# Side-chain replacements in a nanobody against a Nocardia oxidoreductase

The target is an LLM class flavin-dependent oxidoreductase from Nocardia.

Target sequence: MTDPRPIGLGWVHPEASAPDWDMAQVRRLASRLGYRLVWAPETSWIPLPDQVRESGAEAVIAPSTAHFDPLTLNAVMMVADVETVLPRLSFARWTTRSPSERNR

Starting nanobody, numbered sequentially along the chain: EVQLVESGGGVVQPGGSLRLSCAASGFTFSNSLLAWYRQAAGIERELIASILTERMTNYVDSVKGRFTISRDNSENTMYLQMNSLRAEDTGLYYCARLPLLGNPETYWGQGTLVTVSS

Computed backbone of the complex, before any changes:
Amino acid sequence: MTDPRPIGLGWVHPEASAPDWDMAQVRRLASRLGYRLVWAPETSWIPLPDQVRESGAEAVIAPSTAHFDPLTLNAVMMVADVETVLPRLSFARWTTRSPSERNR
Amino acid sequence: EVQLVESGGGVVQPGGSLRLSCAASGFTFSNSLLAWYRQAAGIERELIASILTERMTNYVDSVKGRFTISRDNSENTMYLQMNSLRAEDTGLYYCARLPLLGNPETYWGQGTLVTVSS
């Protein structure tokens, strides 16, 4: 039996000053939004956009936009929505179609 | 020093239009994540639109189809075109530069007031 919820890829930058707190906040947000949370490893060689593709994640969930450099954020938004905890932001991926419904 | 200065607010009738501007200085504008927030009386400041590139924009549902965020990197200026204004759009509108890796601070403008009344 599989979990029917869409996959959310949790991301905390390896240089985060409070990673346990950040991960707890990401987990809470993923639960509230209805995602099945999978963690992006902080030490992976695989670029974050490729991890999104490989995992099939519909969204990347992070503590804030400060966990992304601008090129990485742009590349992630080509393939997934981005959800942040504080400030609470929701970025739909760029597409010619509406974002998929993922937490109704 | 980082500065964000909003302009273009005013009084308008329901159904009317306004264009807000946010003039920026003191940071590299072209690689920045920018946003418009609004604050109605007695309510927390809410994000209404954000922009990373001219094609990477996002809006809250209540403004989608009515508001358009844009940026002109040559003028270091972000815009919010607001059409079909409603009374519930009344509030103080702030531009913001949101954090990215290497630039972790949020910067806020002072706000420009938009009043939608008949």

All structures and binding outcomes here are computed predictions, not measurements.

## 1. Mutant L33V

L33V, applied to this binder, yields a much looser predicted complex. In the parent, Leu33 of CDR1 rests against the target's Thr65 and Phe91. The mutant has no reliably modelled binding position, so its contacts are unknown. Valine is also hydrophobic but shorter, and may not reach far enough. Leu33 stays.

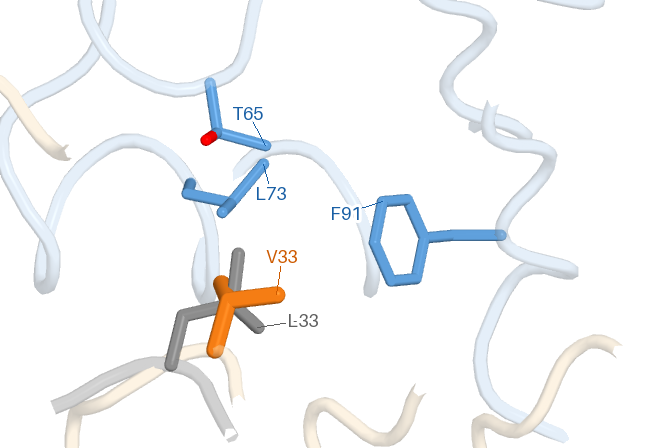
L33V is shown near target Thr65, Leu73 and Phe91, with the old side chain gray, the new one orange and target residues blue. Throughout, dashed lines are the polar contacts of just the one model drawn; a bond that most other predictions lack is treated as absent in the text.

## 2. Mutant L98K

Predicted affinity after L98K is sharply reduced. The parent's Leu98, in CDR3, lies against target Leu89, whereas the mutant cannot be placed with confidence. Lysine probably fits poorly because it brings a charge to a contact between two hydrocarbon side chains. The parent is kept.

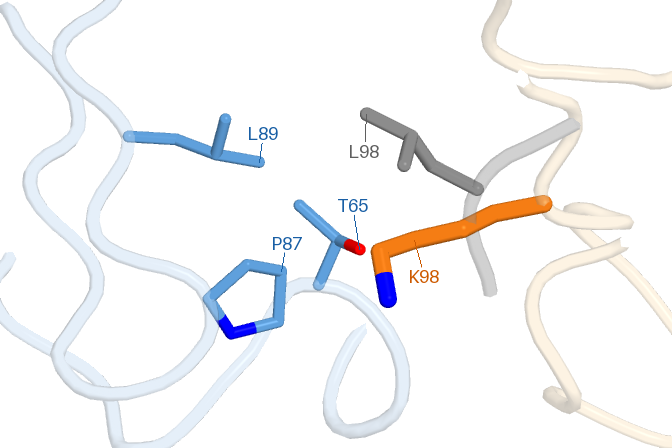
L98K is overlaid on the parent's pose near target Thr65, Pro87 and Leu89.

## 3. Mutant P99L

Following P99L, the modelled complex shows severely impaired binding. Pro99 in CDR3 makes a backbone hydrogen bond to target Thr65 and touches Ala66; no dependable arrangement emerges with leucine. Proline restricts the backbone, so it may hold the loop in the shape these contacts require. It is retained.

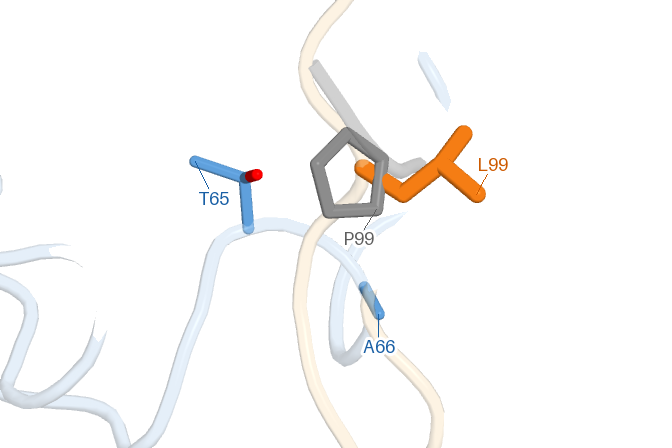
P99L is overlaid on the parent's pose beside target Thr65 and Ala66.

## 4. Mutant R55A

On this prediction, R55A would make binding about the same. Arg55 in CDR2 contacts target Trp94, and alanine does too. This suggests that arginine's long, charged end adds little net benefit. With no clear gain, the parent is unchanged.

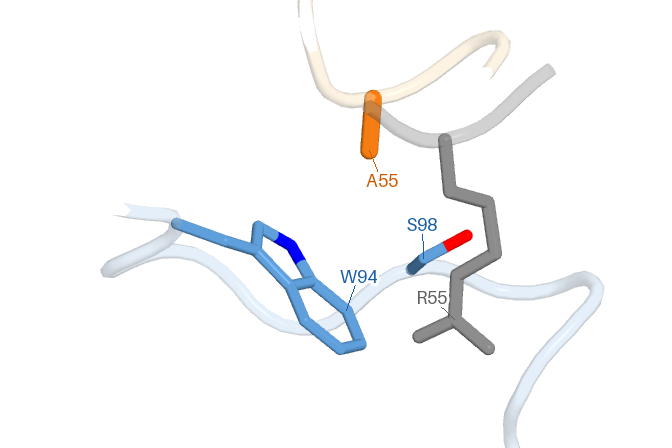
R55A is shown with target Trp94 and Ser98.

## 5. Mutant L100G

The effect of L100G on predicted binding is strongly negative. Leu100 in CDR3 sits against target Pro70, while the mutant's placement is uncertain. Glycine removes the hydrophobic side chain and frees the backbone, and either could account for the loss. Leu100 stays.

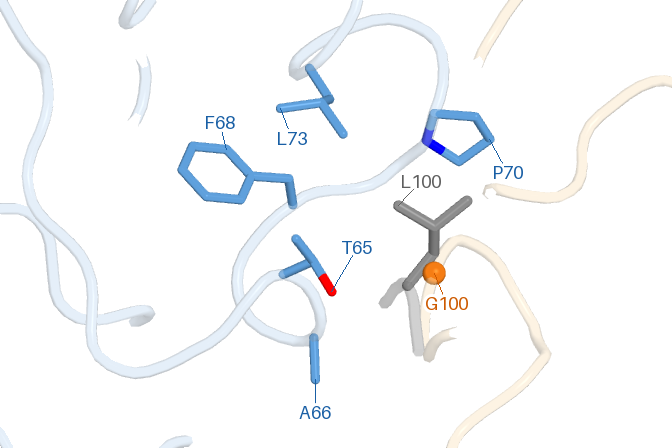
L100G is overlaid on the parent's pose near target Pro70, Phe68 and Leu73.

## 6. Mutant R55K

R55K yields a binder predicted to be roughly equivalent to the parent. Lysine preserves both the positive charge at this CDR2 position and the contact with target Trp94. As with alanine, the contact does not appear to need arginine in particular. The replacement is not adopted.

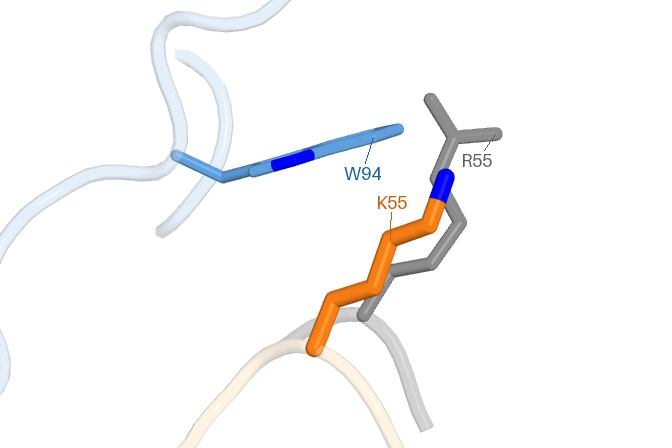
R55K is shown beside target Trp94.

## 7. Mutant L100W

Computed affinity after L100W is greatly reduced. Leucine meets target Pro70, but with tryptophan in CDR3 the binder finds no convincing position. Since glycine also fares badly, the site seems to need a side chain of intermediate size, with tryptophan's double ring too bulky. The parent stands.

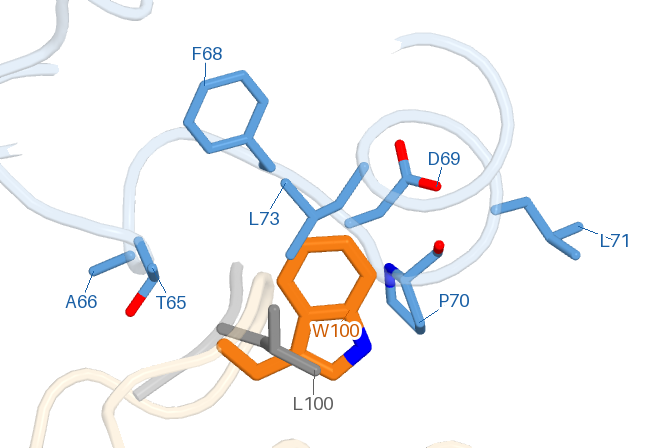
L100W is overlaid on the parent's pose among target residues including Asp69, Pro70 and Leu71.

## 8. Mutant T53R

Following T53R, the complex shows much poorer predicted binding. Thr53 in CDR2 only grazes target Asn74, and the mutant's contacts cannot be assigned reliably. With so little contact to lose, the likelier problem is fitting arginine's long, charged side chain beside this target helix. The replacement is dropped.

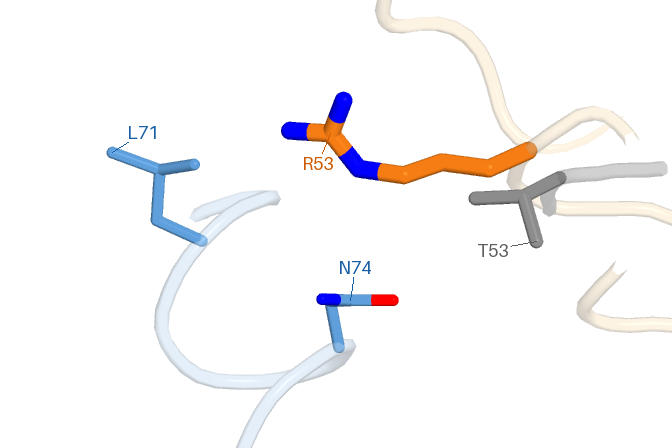
T53R is shown with target Leu71 and Asn74.

## 9. Mutant S50E

On this prediction, S50E would make binding far weaker. Ser50 in CDR2 lightly touches target Phe91; the glutamate mutant has no well-defined binding position. A larger, charged group may be hard to accommodate beside an aromatic ring that offers it no compensating charge. Ser50 remains.

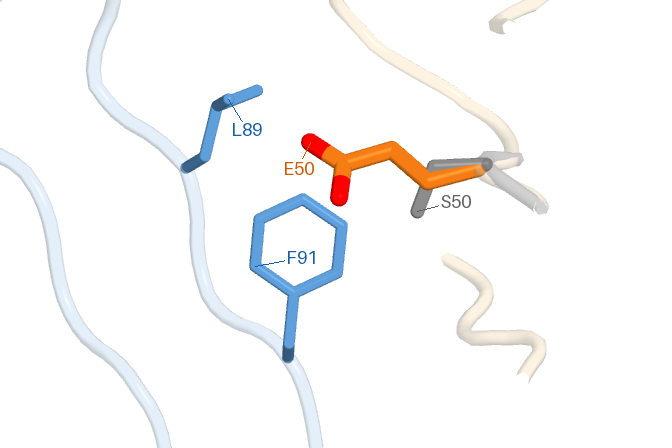
S50E is overlaid on the parent's pose near target Leu89 and Phe91.

## 10. Mutant R55V

The predicted effect of R55V on binding is positive. Arginine lies against target Trp94, whereas valine only brushes it, so this contact does not explain the gain. Removing the charge is not sufficient either, because alanine makes little difference. Valine's branching close to the backbone may favor a useful CDR2 shape. This mutant becomes the parent.

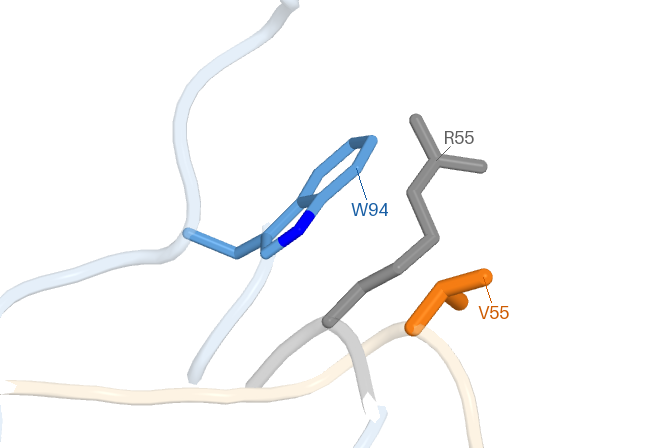
R55V is shown beside target Trp94.

## 11. Mutant N31R

N31R, applied to the new parent, yields a looser predicted binder. At this CDR1 position, asparagine and arginine both make only marginal contact with target Pro70. Elsewhere, the binder's Ser50 loses its packing against target Phe91. The longer side chain may disturb how the binder sits while adding nothing locally. Asn31 stays.

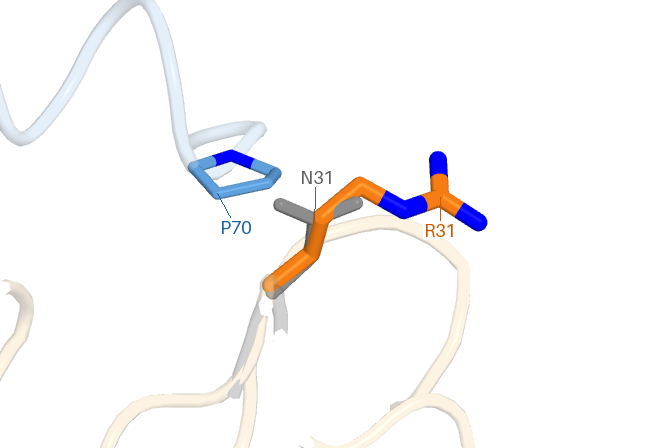
N31R is shown beside target Pro70.

## 12. Mutant N31T

Expected affinity after N31T is reduced. Threonine makes fuller contact with target Pro70 than asparagine does, but Asn58 in CDR2 loses its hydrogen bond to the backbone of target Ala92. The local gain may be outweighed by that loss elsewhere. The parent is kept.

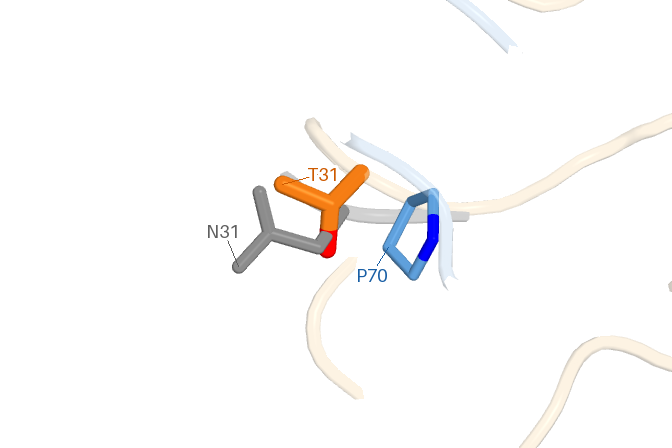
N31T is shown beside target Pro70.

## 13. Mutant L33T

Following L33T, the modelled complex shows greatly impaired binding. In the current parent, Leu33 of CDR1 contacts target Thr65; the mutant cannot be positioned reliably. Threonine and valine share a short, branched shape and both fare badly despite differing in polarity, which points to leucine's reach or shape. Leu33 is retained.

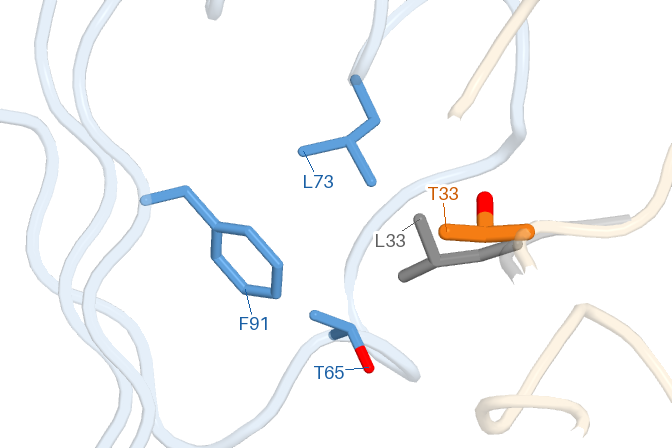
L33T is overlaid on the parent's pose near target Thr65, Leu73 and Phe91.

## 14. Mutant T53M

On this prediction, T53M would make binding stronger. Where threonine just reaches target Asn74, methionine settles against Pro70, Leu71 and Asn74. Its flexible, nonpolar chain plausibly follows the surface of the helix. Arginine is also long but fares badly here, so reach seems useful when it comes without charge. The parent now carries R55V and T53M.

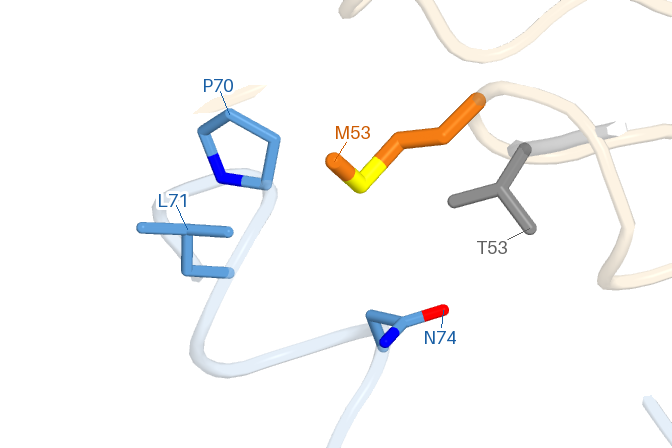
T53M is shown with target Pro70, Leu71 and Asn74.

## 15. Mutant L52D

The computed effect of L52D on binding is strongly negative. Leu52 in CDR2 nestles against target Leu73 and Asn74, while the mutant gives no trustworthy arrangement. Aspartate branches like leucine but is charged, and shedding its surrounding water to lie against Leu73 is probably costly. Leu52 stays.

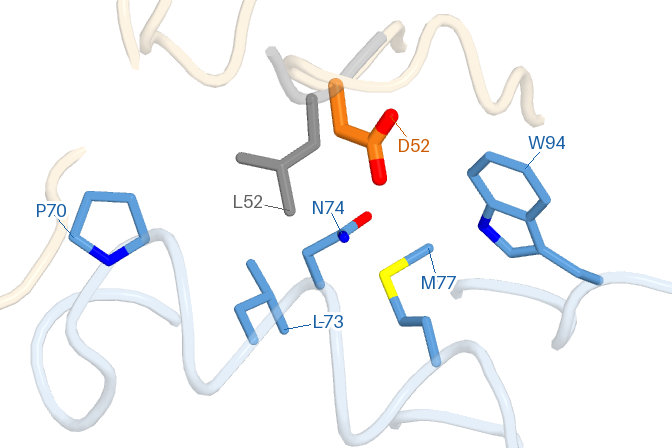
L52D is shown among target residues including Leu73, Asn74 and Met77.

## 16. Mutant L52E

L52E yields a far looser binder in the prediction. Leucine's contacts with target Leu73 and Asn74 again give way to an uncertain placement. Glutamate is one carbon longer than aspartate, so the shared problem is more likely charge and lost hydrophobic surface than length. The parent is unchanged.

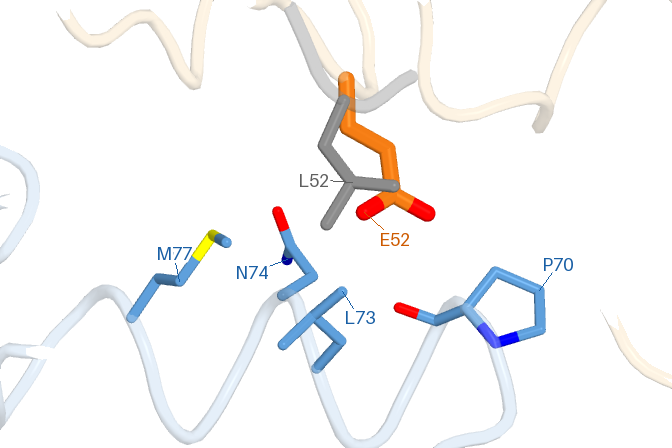
L52E is overlaid on the parent's pose near target Pro70, Leu73, Asn74 and Met77.

## 17. Mutant L52Y

Predicted affinity after L52Y is reduced. Tyrosine keeps leucine's contacts with target Leu73 and Asn74, adds Met77 and Phe91, and forms a hydrogen bond to Asn74. The binder also shifts: its Asn58 gains contact with target Ser90 and a hydrogen bond to that residue's backbone, and its Leu100 reaches target Thr65.

However, the binder's Met53 loses target Leu71 and Asn74, and its Met56 loses target Met78. Making room for the ring apparently costs more than the new contacts repay. The parent keeps Leu52.

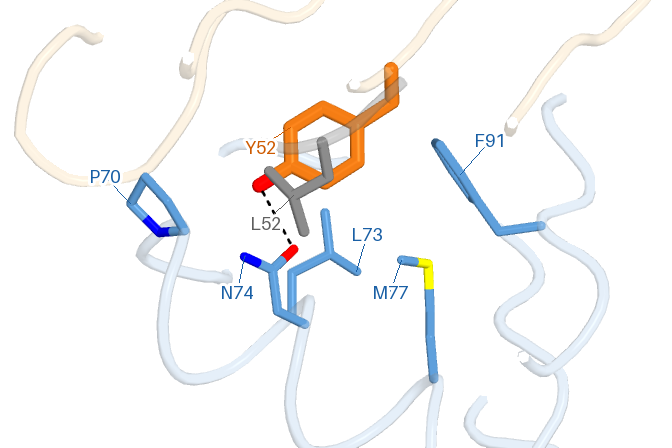
L52Y is shown among target residues including Leu73, Asn74, Met77 and Phe91.

## 18. Mutant N31D

Following N31D, the complex shows much weaker computed binding. Both Asn31 in the current parent and the new aspartate rest against target Pro70, but the binder's framework residue Leu47 loses contact with target Leu89. These contacts do not clearly explain so large a drop. The new charge may be unfavorable, since Pro70 follows the target's acidic Asp69. Asn31 remains.

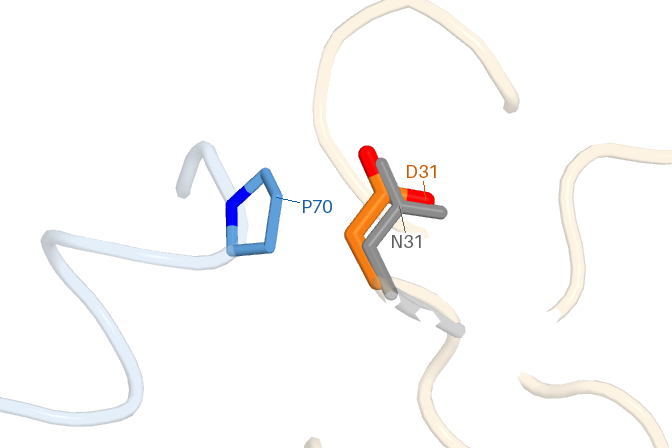
N31D is shown beside target Pro70.

## 19. Mutant S50G

The effect of S50G on modelled binding is strongly negative. Serine skims target Phe91, while glycine has no consistent contact with the target. So faint a contact hardly explains the loss, and added flexibility in CDR2 may contribute. Taken with S50E, this suggests that the position needs a small side chain. The parent stands.

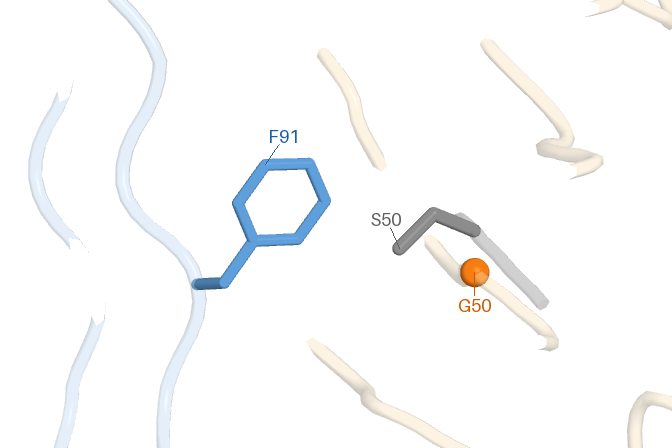
S50G is shown beside target Phe91.

## The resulting design

The best design carries R55V and T53M. It is predicted to bind far better than the starting nanobody, with moderate confidence in the modelled interface.

Final sequence: EVQLVESGGGVVQPGGSLRLSCAASGFTFSNSLLAWYRQAAGIERELIASILMEVMTNYVDSVKGRFTISRDNSENTMYLQMNSLRAEDTGLYYCARLPLLGNPETYWGQGTLVTVSS

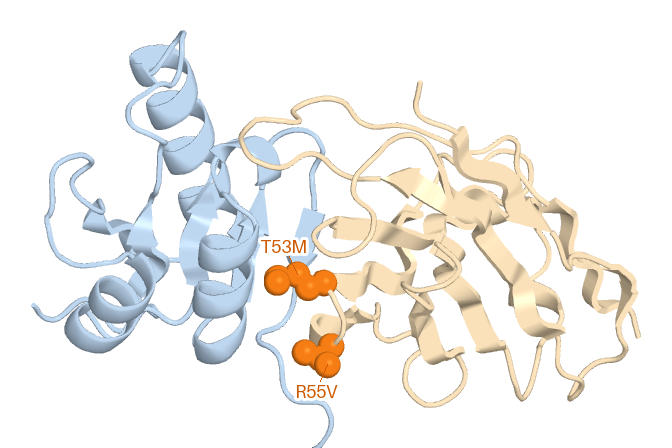
The whole final complex is shown with the target pale blue, the binder pale orange and the R55V and T53M side chains as orange spheres.

## What this target wants from a binder

The predictions favor medium-sized nonpolar side chains along the target's helical surface from Pro70 to Met78. The binder's Leu100 meets Pro70, its Leu52 meets Leu73 and Asn74, and its Met53 spans Pro70, Leu71 and Asn74. Its Met56, which is not varied, extends the patch to Met77, Met78 and the loop residue Trp94.

Around this patch, the predictions favor binder Leu33 against target Thr65 and Phe91, binder Pro99 with its backbone hydrogen bond to Thr65, and binder Asn31 beside Pro70. They also favor a small serine at binder position 50, valine at 55 and leucine at 98, although none is a main contact in the final complex.

Other interface residues are untested. Binder Leu101 touches target His13, Phe68 and Asp69, and forms backbone hydrogen bonds with Ala66 and Phe68. Binder Leu47 meets target Leu89, while binder Asn58 contacts target Phe91 and hydrogen-bonds to the backbone of Ala92.

On the binder, the predictions argue against the charges tried at 31, 50, 52, 53 and 98, against shortening 33, 50 or 100, against large aromatic rings at 52 or 100, and against giving up Pro99. They favor added contact that leaves the rest of the interface in place.